The binder covers a surface of an antitoxin Xre/MbcA/ParS-like toxin-binding domain-containing protein that is formed by a helical patch rich in hydrophobic side chains, the loop that follows it, and the target's C-terminal tail. The tail carries two arginines, two glycines and a final isoleucine, and a loop near the target's N-terminus borders the site.

Target sequence: MNLAYAYPASRFEPATLVDLNARAERERLSKSALQGFFNLASAWRLRDEDARELLGGLSSSAFYEWKKNPDRLLEVDRITRISYLIGIYKALHILYGDKLADEWVSLPNSNRVFAGRSPLAFMLGGGLLAMQTVRKLLEARRGGI

The starting design is a 72-residue minibinder with four helices: MLSAKEVKENWGNHAFLRREFKKIMKNRRKMSEKNGDDEEAKKLSESEKRLEKMSDEELKKFIKEFLKELGQ

Predicted structure:
């Protein structure tokens, strides 16, 4: 089953379909995915515990080791989460400029999807399904006035 | 670069806000052009022109709709 799909280009999601169940593909993509994730976590100013949860759960010691050495094989679930998060990050920067884009995930949000929670809190609570929902919401937004 | 705090702090400074929102629309247009989406790029070019010519009252309405989309 292909888990990769074209949505604002990311460094580990080429336009072609990628079979993430293939270990060789995960070996090829994991380092850049982790590098991209840690850059995103820094831009969003994530607490370490929140970043660990977005990755799908990770011990504090493993998290620090992965930050020091991102050259490691990731399971399908983790790469898939990173793919959605980077897609959200890129969509936000296109839609809102760099500062608003990086602030958005942490601001309380009155949209009915978030119901007063921040988009970050929504994704922490809802995991991959919530990330898909946020990506879909941003994809639906108009570019102009 | 415009932040949520800067929008609120500068609510009455229409020249500043107009300039910053034009930058946002320009960045969107450039990305659409890079991606080959010529129809969207044309719409964004029209949006840049509208922002330039909007009255202060029209600009405030636009910013309120923008903030509503942001969830603010």
């Amino acid at each position: 089953m292909n888990l990769a799909y074209a949505y604002p280009a990311s460094r580990f999601e080429p336009a072609t379909l990628v079979d993430l169940n293939a270990r060789a593909e995960r070996e090829r993509l994991s380092k850049s995915a982790l590098q991209g994730f840690f850059n995103l976590a820094s831009a969003w100013r994530l607490r370490d515990e929140d970043a660990r949860e977005l990755l799908g759960g990770l011990s504090s010691s493993a998290f620090y080791e992965w930050k020091k050495n991102p050259d490691r094989l990731l399971e399908v679930d983790r790469i898939t989460r990173i793919s959605y998060l980077i897609g959200i990050y890129k969509a936000l920067h296109i839609l809102y400029g760099d500062k608003l884009a990086d602030e958005w995930v942490s601001l309380p949000n009155s949209n009915r999807v978030f119901a007063g929670r921040s988009p970050l809190a929504f994704m922490l609570g809802g995991g991959l399904l919530a990330m898909q929902t946020v990506r879909k919401l941003l994809e639906a937004r108009r570019g102009g006035i | 670069m415009l932040s949520a705090k800067e929008v609120k702090e500068n609510w009455g400074n229409h020249a500043f806000l107009r300039r910053e929102f034009k930058k946002i629309m320009k960045n969107r247009r450039k990305m659409s052009e890079k991606n080959g989406d010529d129809e969207e790029a044309k719409k964004l070019s029209e949006s840049e022109k509208r922002l330039e010519k909007m009255s202060d009252e029209e600009l405030k309405k636009f910013i309120k709709e923008f903030l509503k989309e942001l969830g603010q």

All structures and changes in binding described here come from computer prediction, and none has been measured experimentally.

The first design changes lysine 43 to methionine in the binder's third helix. The lysine lies close to the target's Arg142, placing two positive charges together. Predicted binding is essentially unchanged, and the starting design stays. Met43 only grazes target Arg142 and Gly144, while binder Glu40 loses its hydrogen bond to the backbone of target Gly143. Any repulsion relieved is probably small or offset.

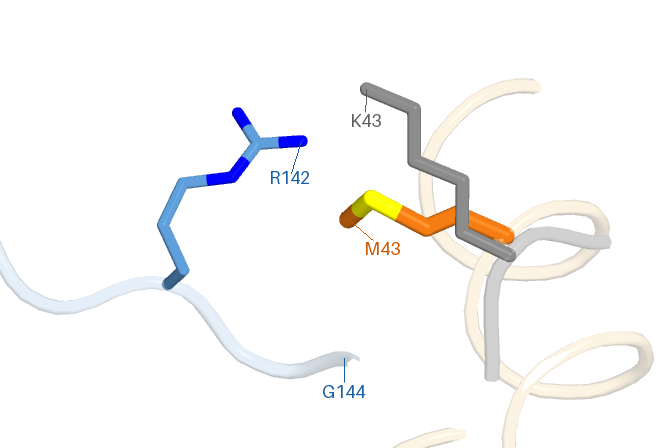
Lysine 43 to methionine, with the old side chain in gray, the new one in orange, and target Arg142 and Gly144 in blue. Each close-up shows one of several predicted models, with close polar atoms joined by dashes; some don't hold up in repeat predictions, and the text doesn't count them.

In the fourth helix, the next replacement is glutamate 69 to lysine. The glutamate hydrogen-bonds to target Tyr96 and rests against target Arg141, to which its backbone also bonds. The change reduces predicted binding and is dropped. The binder can no longer be placed reliably on the target, plausibly because a positive charge now faces the arginines of the tail.

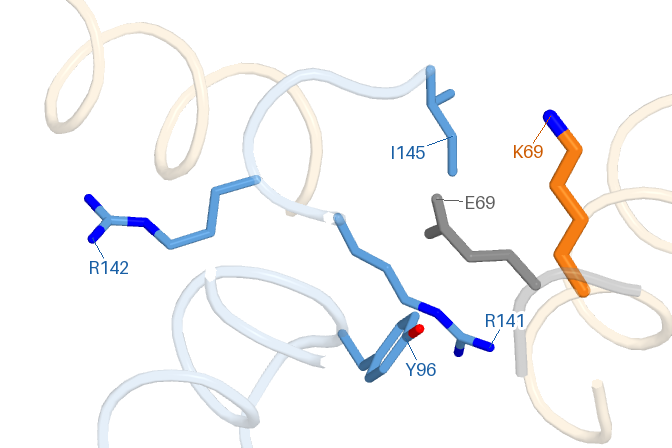
Glutamate 69 to lysine, near target Tyr96, Arg141, Arg142 and Ile145.

Serine 47 to threonine adds a methyl group in the third helix, where the serine lies against target Gly144 and Ile145 and hydrogen-bonds to the Ile145 backbone. Predicted binding stays about the same, so serine remains. Thr47 makes only glancing contact with those residues, and binder Arg50 stops packing against Ile145. The contacts do not explain why these losses cost so little.

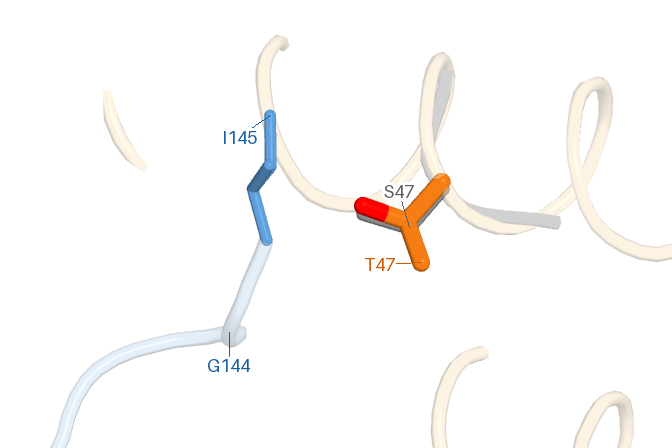
Serine 47 to threonine, beside target Gly144 and Ile145.

At the end of the fourth helix, a design changes leucine 70 to phenylalanine. The leucine touches target Tyr96, Leu100 and Trp104, and its backbone hydrogen-bonds to target Trp104 and Asn109. Predicted binding is greatly improved, making this the best design so far. Phe70 keeps all those contacts and also reaches target Leu107. The broad aromatic ring probably fills this hydrophobic patch more completely.

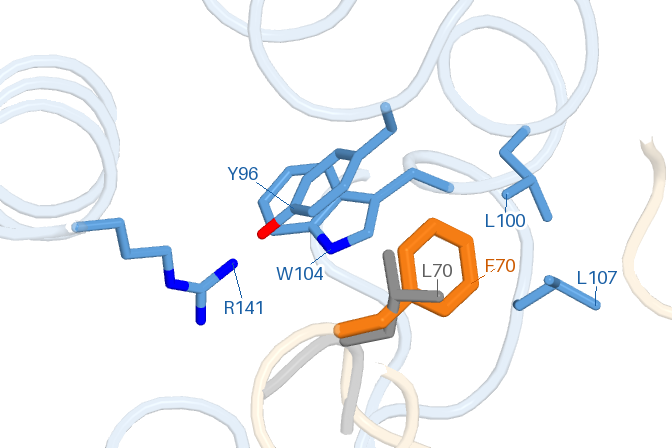
Leucine 70 to phenylalanine, among target Tyr96, Leu100, Trp104, Leu107 and Arg141.

Phenylalanine 70 to methionine puts a flexible chain where the ring meets target Tyr96, Leu100, Trp104 and Leu107. Predicted binding is sharply reduced, and phenylalanine is kept. Met70 preserves the backbone hydrogen bonds but misses Leu107, and binder Phe66 loses contact with target Leu100. Shape and bulk seem to matter here as well as hydrophobicity.

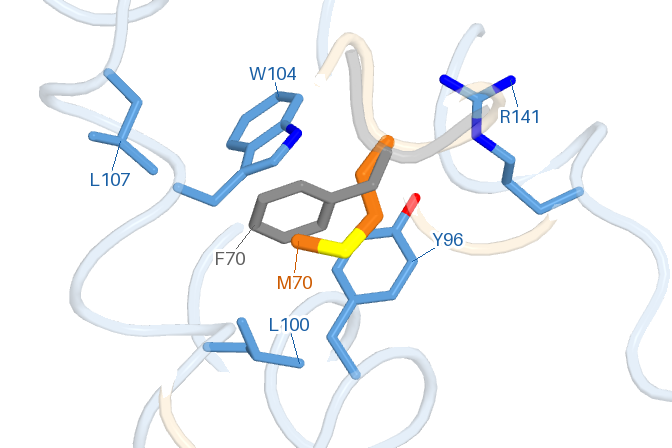
Phenylalanine 70 to methionine, with target Tyr96, Leu100, Trp104, Leu107 and Arg141.

Methionine 54 to tryptophan enlarges a binder loop residue that leans on target Ile145. The result is reduced predicted binding, so methionine stays. Trp54 still touches Ile145 and binder Met25 joins it, but binder Arg50 no longer packs there, and binder Arg28 loses a hydrogen bond to the backbone of target Arg142. The large ring may disturb the seating of the tail.

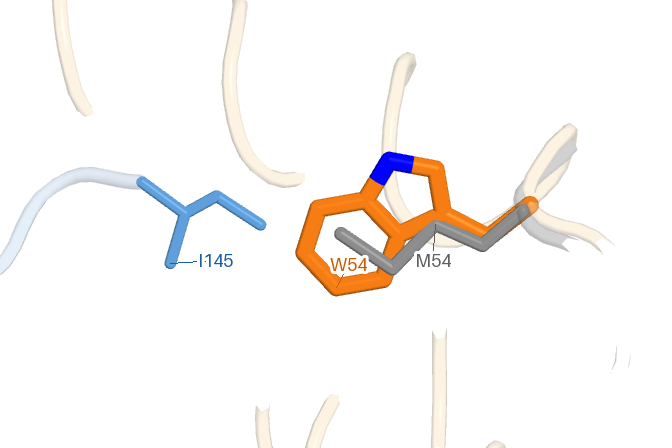
Methionine 54 to tryptophan, next to target Ile145.

Near the binder's N-terminus, leucine 2 to valine shortens a residue whose backbone hydrogen-bonds to that of target Leu100. This improves predicted binding, and Val2 joins Phe70 in the best design so far. The valine only brushes target Lys99 and Leu100, but binder Met1 settles against target Gly97 and gains a backbone hydrogen bond to target Asp98. The benefit may therefore come from repositioning a neighbor.

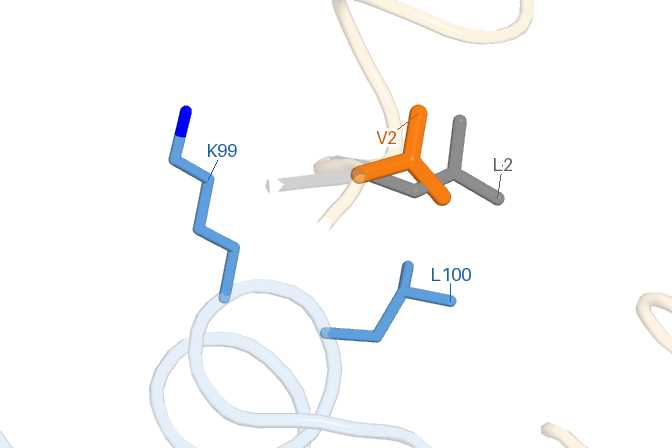
Leucine 2 to valine, beside target Lys99 and Leu100.

The next design combines asparagine 35 to glutamate, in the second helix, with glycine 71 to methionine, in the terminal loop. Asn35 hydrogen-bonds to the backbone of target Arg11, and the Gly71 backbone bonds to target Ser110. With predicted binding about level, neither replacement is retained. Met71 keeps the backbone bonds, while Glu35 contacts target Ser10 and forms a salt bridge with target Arg142. Binder Asp37 also pairs with target Arg11, but binder Arg28 and Glu40 lose their hold on target Gly143. Gains and losses may cancel.

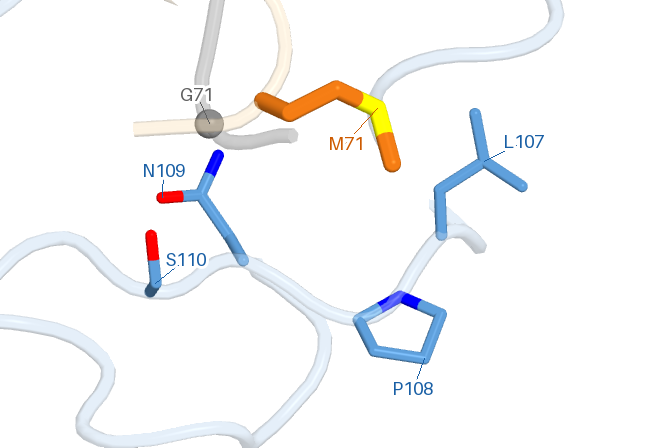
Glycine 71 to methionine, alongside target Leu107, Pro108, Asn109 and Ser110.

Asparagine 35 to glutamate is then paired with phenylalanine 62 to tyrosine, in the fourth helix. The asparagine bonds to the backbone of target Arg11, and the phenylalanine touches target Ile145. Predicted binding is effectively unchanged, and the pair is set aside. Glu35 now rests on target Phe12, Tyr62 still meets Ile145, and binder Glu69 regains a hydrogen bond to target Tyr96. Either aromatic ring appears able to cover the isoleucine.

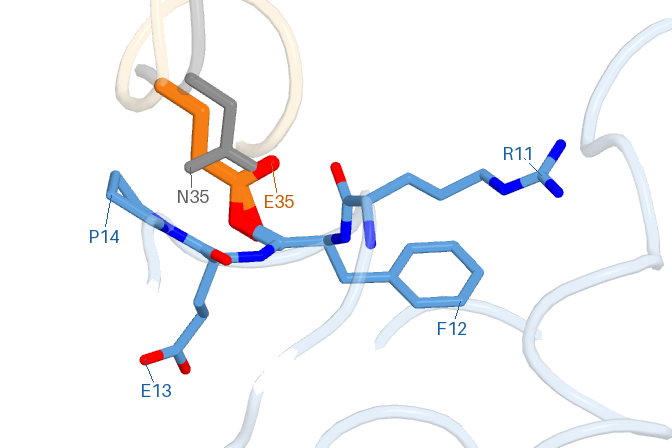
Asparagine 35 to glutamate, near target Arg11, Phe12, Glu13 and Pro14.

Another design changes alanine 4 to leucine, in the first helix, and glutamate 65 to glutamine, in the fourth. The Ala4 backbone hydrogen-bonds to target Glu103, whereas Glu65 has no lasting contact with the target. Predicted binding is improved, and both replacements enter the best design so far. Leu4 keeps the same bond and Gln65 gains no partner, so the contacts do not explain the gain, and neither replacement can be credited alone.

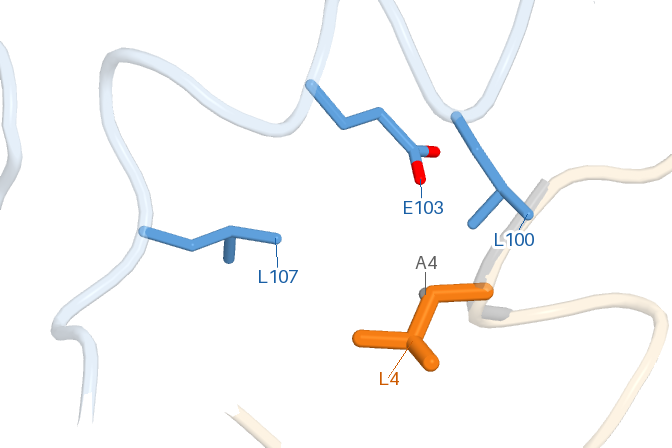
Alanine 4 to leucine, with target Leu100, Glu103 and Leu107.

Arginine 28 to leucine alters a second-helix residue that lies against target Ile94, Leu95 and Gly143 and hydrogen-bonds to the backbones of the latter two. Predicted binding is severely reduced, and arginine is retained. No dependable bound arrangement emerges. Arginine can donate hydrogen bonds to several backbone carbonyls at once, and the shorter, nonpolar leucine presumably cannot link the helical patch to the tail in this way.

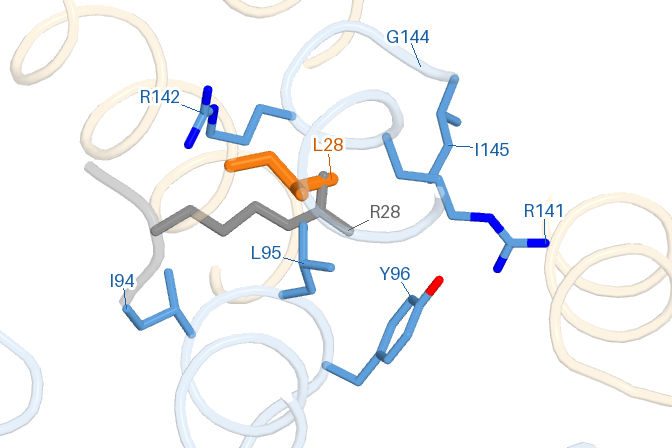
Arginine 28 to leucine, amid target Ile94, Leu95, Tyr96 and tail residues including Arg142.

Serine 3 to tryptophan enlarges a residue in the binder's N-terminal loop that touches target Lys99. A large reduction in predicted binding follows, so serine stays. Trp3 contacts target Lys99 and Leu100 and makes a backbone hydrogen bond to target Glu103. However, binder Met1 loses its contacts with target Gly97 and Asp98, and binder Asn35 loses a bond to target Phe12. The ring seems to win its contacts by displacing more useful ones.

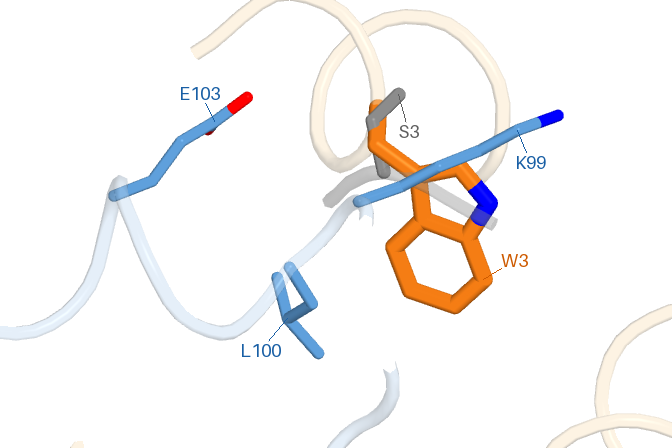
Serine 3 to tryptophan, beside target Lys99, Leu100 and Glu103.

Asparagine 35 to glycine removes a binder side chain that, in the best design so far, hydrogen-bonds to the backbones of target Arg11 and Phe12. Predicted binding holds about steady, and the replacement is not adopted. Gly35 has no persistent target contact, which suggests that these bonds at the rim add little, perhaps because water can satisfy the same groups.

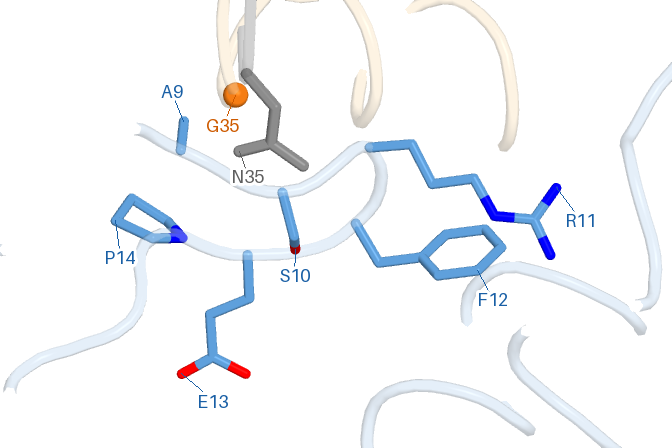
Asparagine 35 to glycine, next to the target segment from Ala9 to Pro14.

Arginine 28 to phenylalanine comes together with glutamate 69 to tyrosine. The arginine spans target Ile94, Leu95 and Gly143, and the glutamate contacts target Arg141. Predicted binding is greatly reduced, and both replacements are discarded. The binder's position becomes too uncertain to assign contacts. Loss of the arginine's hydrogen bonds would fit the earlier leucine result, although the two replacements cannot be separated here.

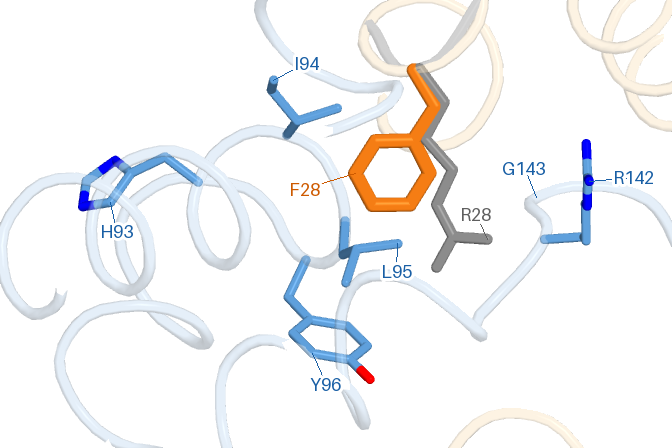
Arginine 28 to phenylalanine, overlaid on the earlier design's pose, with target His93 to Tyr96, Arg142 and Gly143.

The next pair is methionine 1 to tyrosine and asparagine 35 to valine. Binder Met1 touches target Gly97 and bonds through its backbone to target Asp98, while binder Asn35 bonds to target Arg11 and Phe12. Together they strongly reduce predicted binding, and neither is kept. The prediction offers no trustworthy placement of the binder. Tolerance of glycine at position 35 casts suspicion on the tyrosine, but valine, branched close to the backbone, could also unsettle the helix.

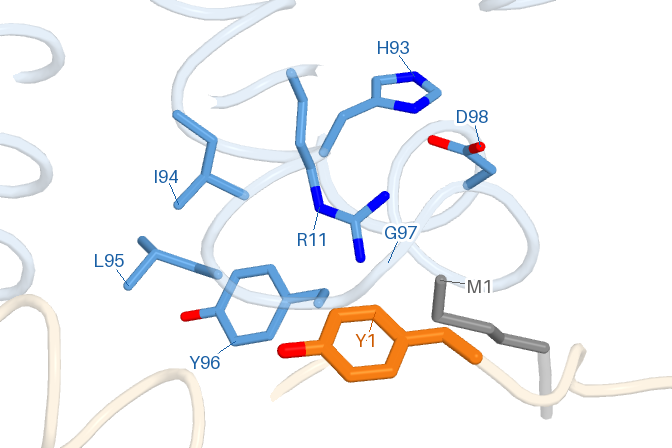
Methionine 1 to tyrosine, near target Arg11 and His93 to Asp98.

Glutamate 40 to glycine removes a third-helix side chain that forms a salt bridge with target Arg11 and hydrogen-bonds to the backbone of target Gly143. There is no appreciable change in predicted binding, and glutamate remains. Gly40 makes no regular contact with the target, so these polar interactions are probably dispensable.

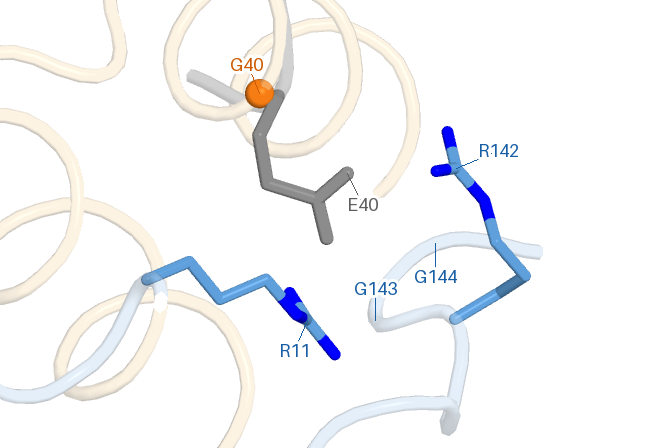
Glutamate 40 to glycine, with target Arg11, Arg142, Gly143 and Gly144.

Phenylalanine 70 to leucine restores the binder's starting residue where the ring covers target Tyr96, Leu100, Trp104 and Leu107. Predicted binding is reduced, so phenylalanine stays. Leu70 keeps its backbone bonds but packs against only Tyr96 and Trp104. Binder Phe66 and Glu69 also stop packing against target Leu100 and Arg141, respectively. A new salt bridge between binder Asp37 and target Arg142 apparently cannot make up for the poorer fit.

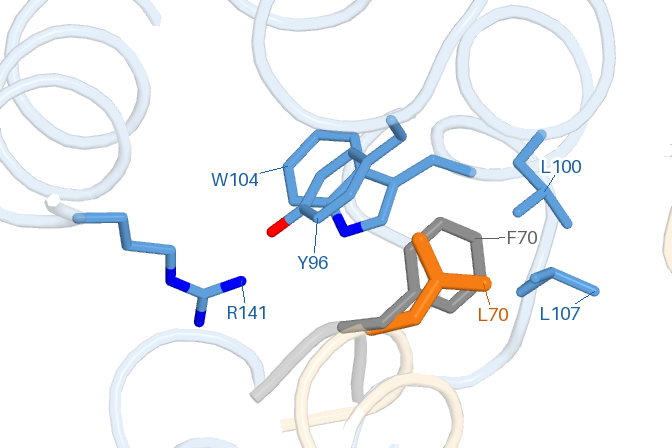
Phenylalanine 70 to leucine, among target Tyr96, Leu100, Trp104, Leu107 and Arg141.

The best design overall carries leucine 2 to valine, alanine 4 to leucine, glutamate 65 to glutamine and leucine 70 to phenylalanine. Its interface is modelled with confidence, and its predicted binding is greatly improved over the start.

Final sequence: MVSLKEVKENWGNHAFLRREFKKIMKNRRKMSEKNGDDEEAKKLSESEKRLEKMSDEELKKFIKQFLKEFGQ

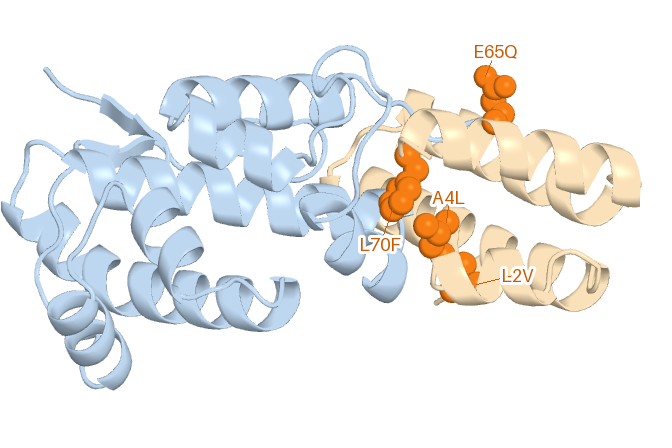
The final complex, with the target in pale blue, the binder in pale orange, and side chains that differ from the start as orange spheres.

Against this target, the predictions favor two main anchors on the binder. One is phenylalanine at position 70, which covers target Tyr96, Leu100, Trp104 and Leu107 more fully than leucine or methionine does. The other is arginine at position 28, which hydrogen-bonds to the backbone of both the helical patch and the tail. Glutamate is preferred to lysine at position 69, beside target Arg141. At the binder's N-terminus, the favored arrangement is Met1 against the target, followed by valine and a small serine, while Leu4 and Gln65 are supported only as a pair.

Binder positions 35, 40, 43 and 47 tolerate the single replacements tried, and extra polar contacts at the rim bring no evident reward. The predictions argue against tryptophan at position 3 or 54, a positive charge at 69, a hydrophobic substitute for Arg28, and giving up the aromatic ring at 70.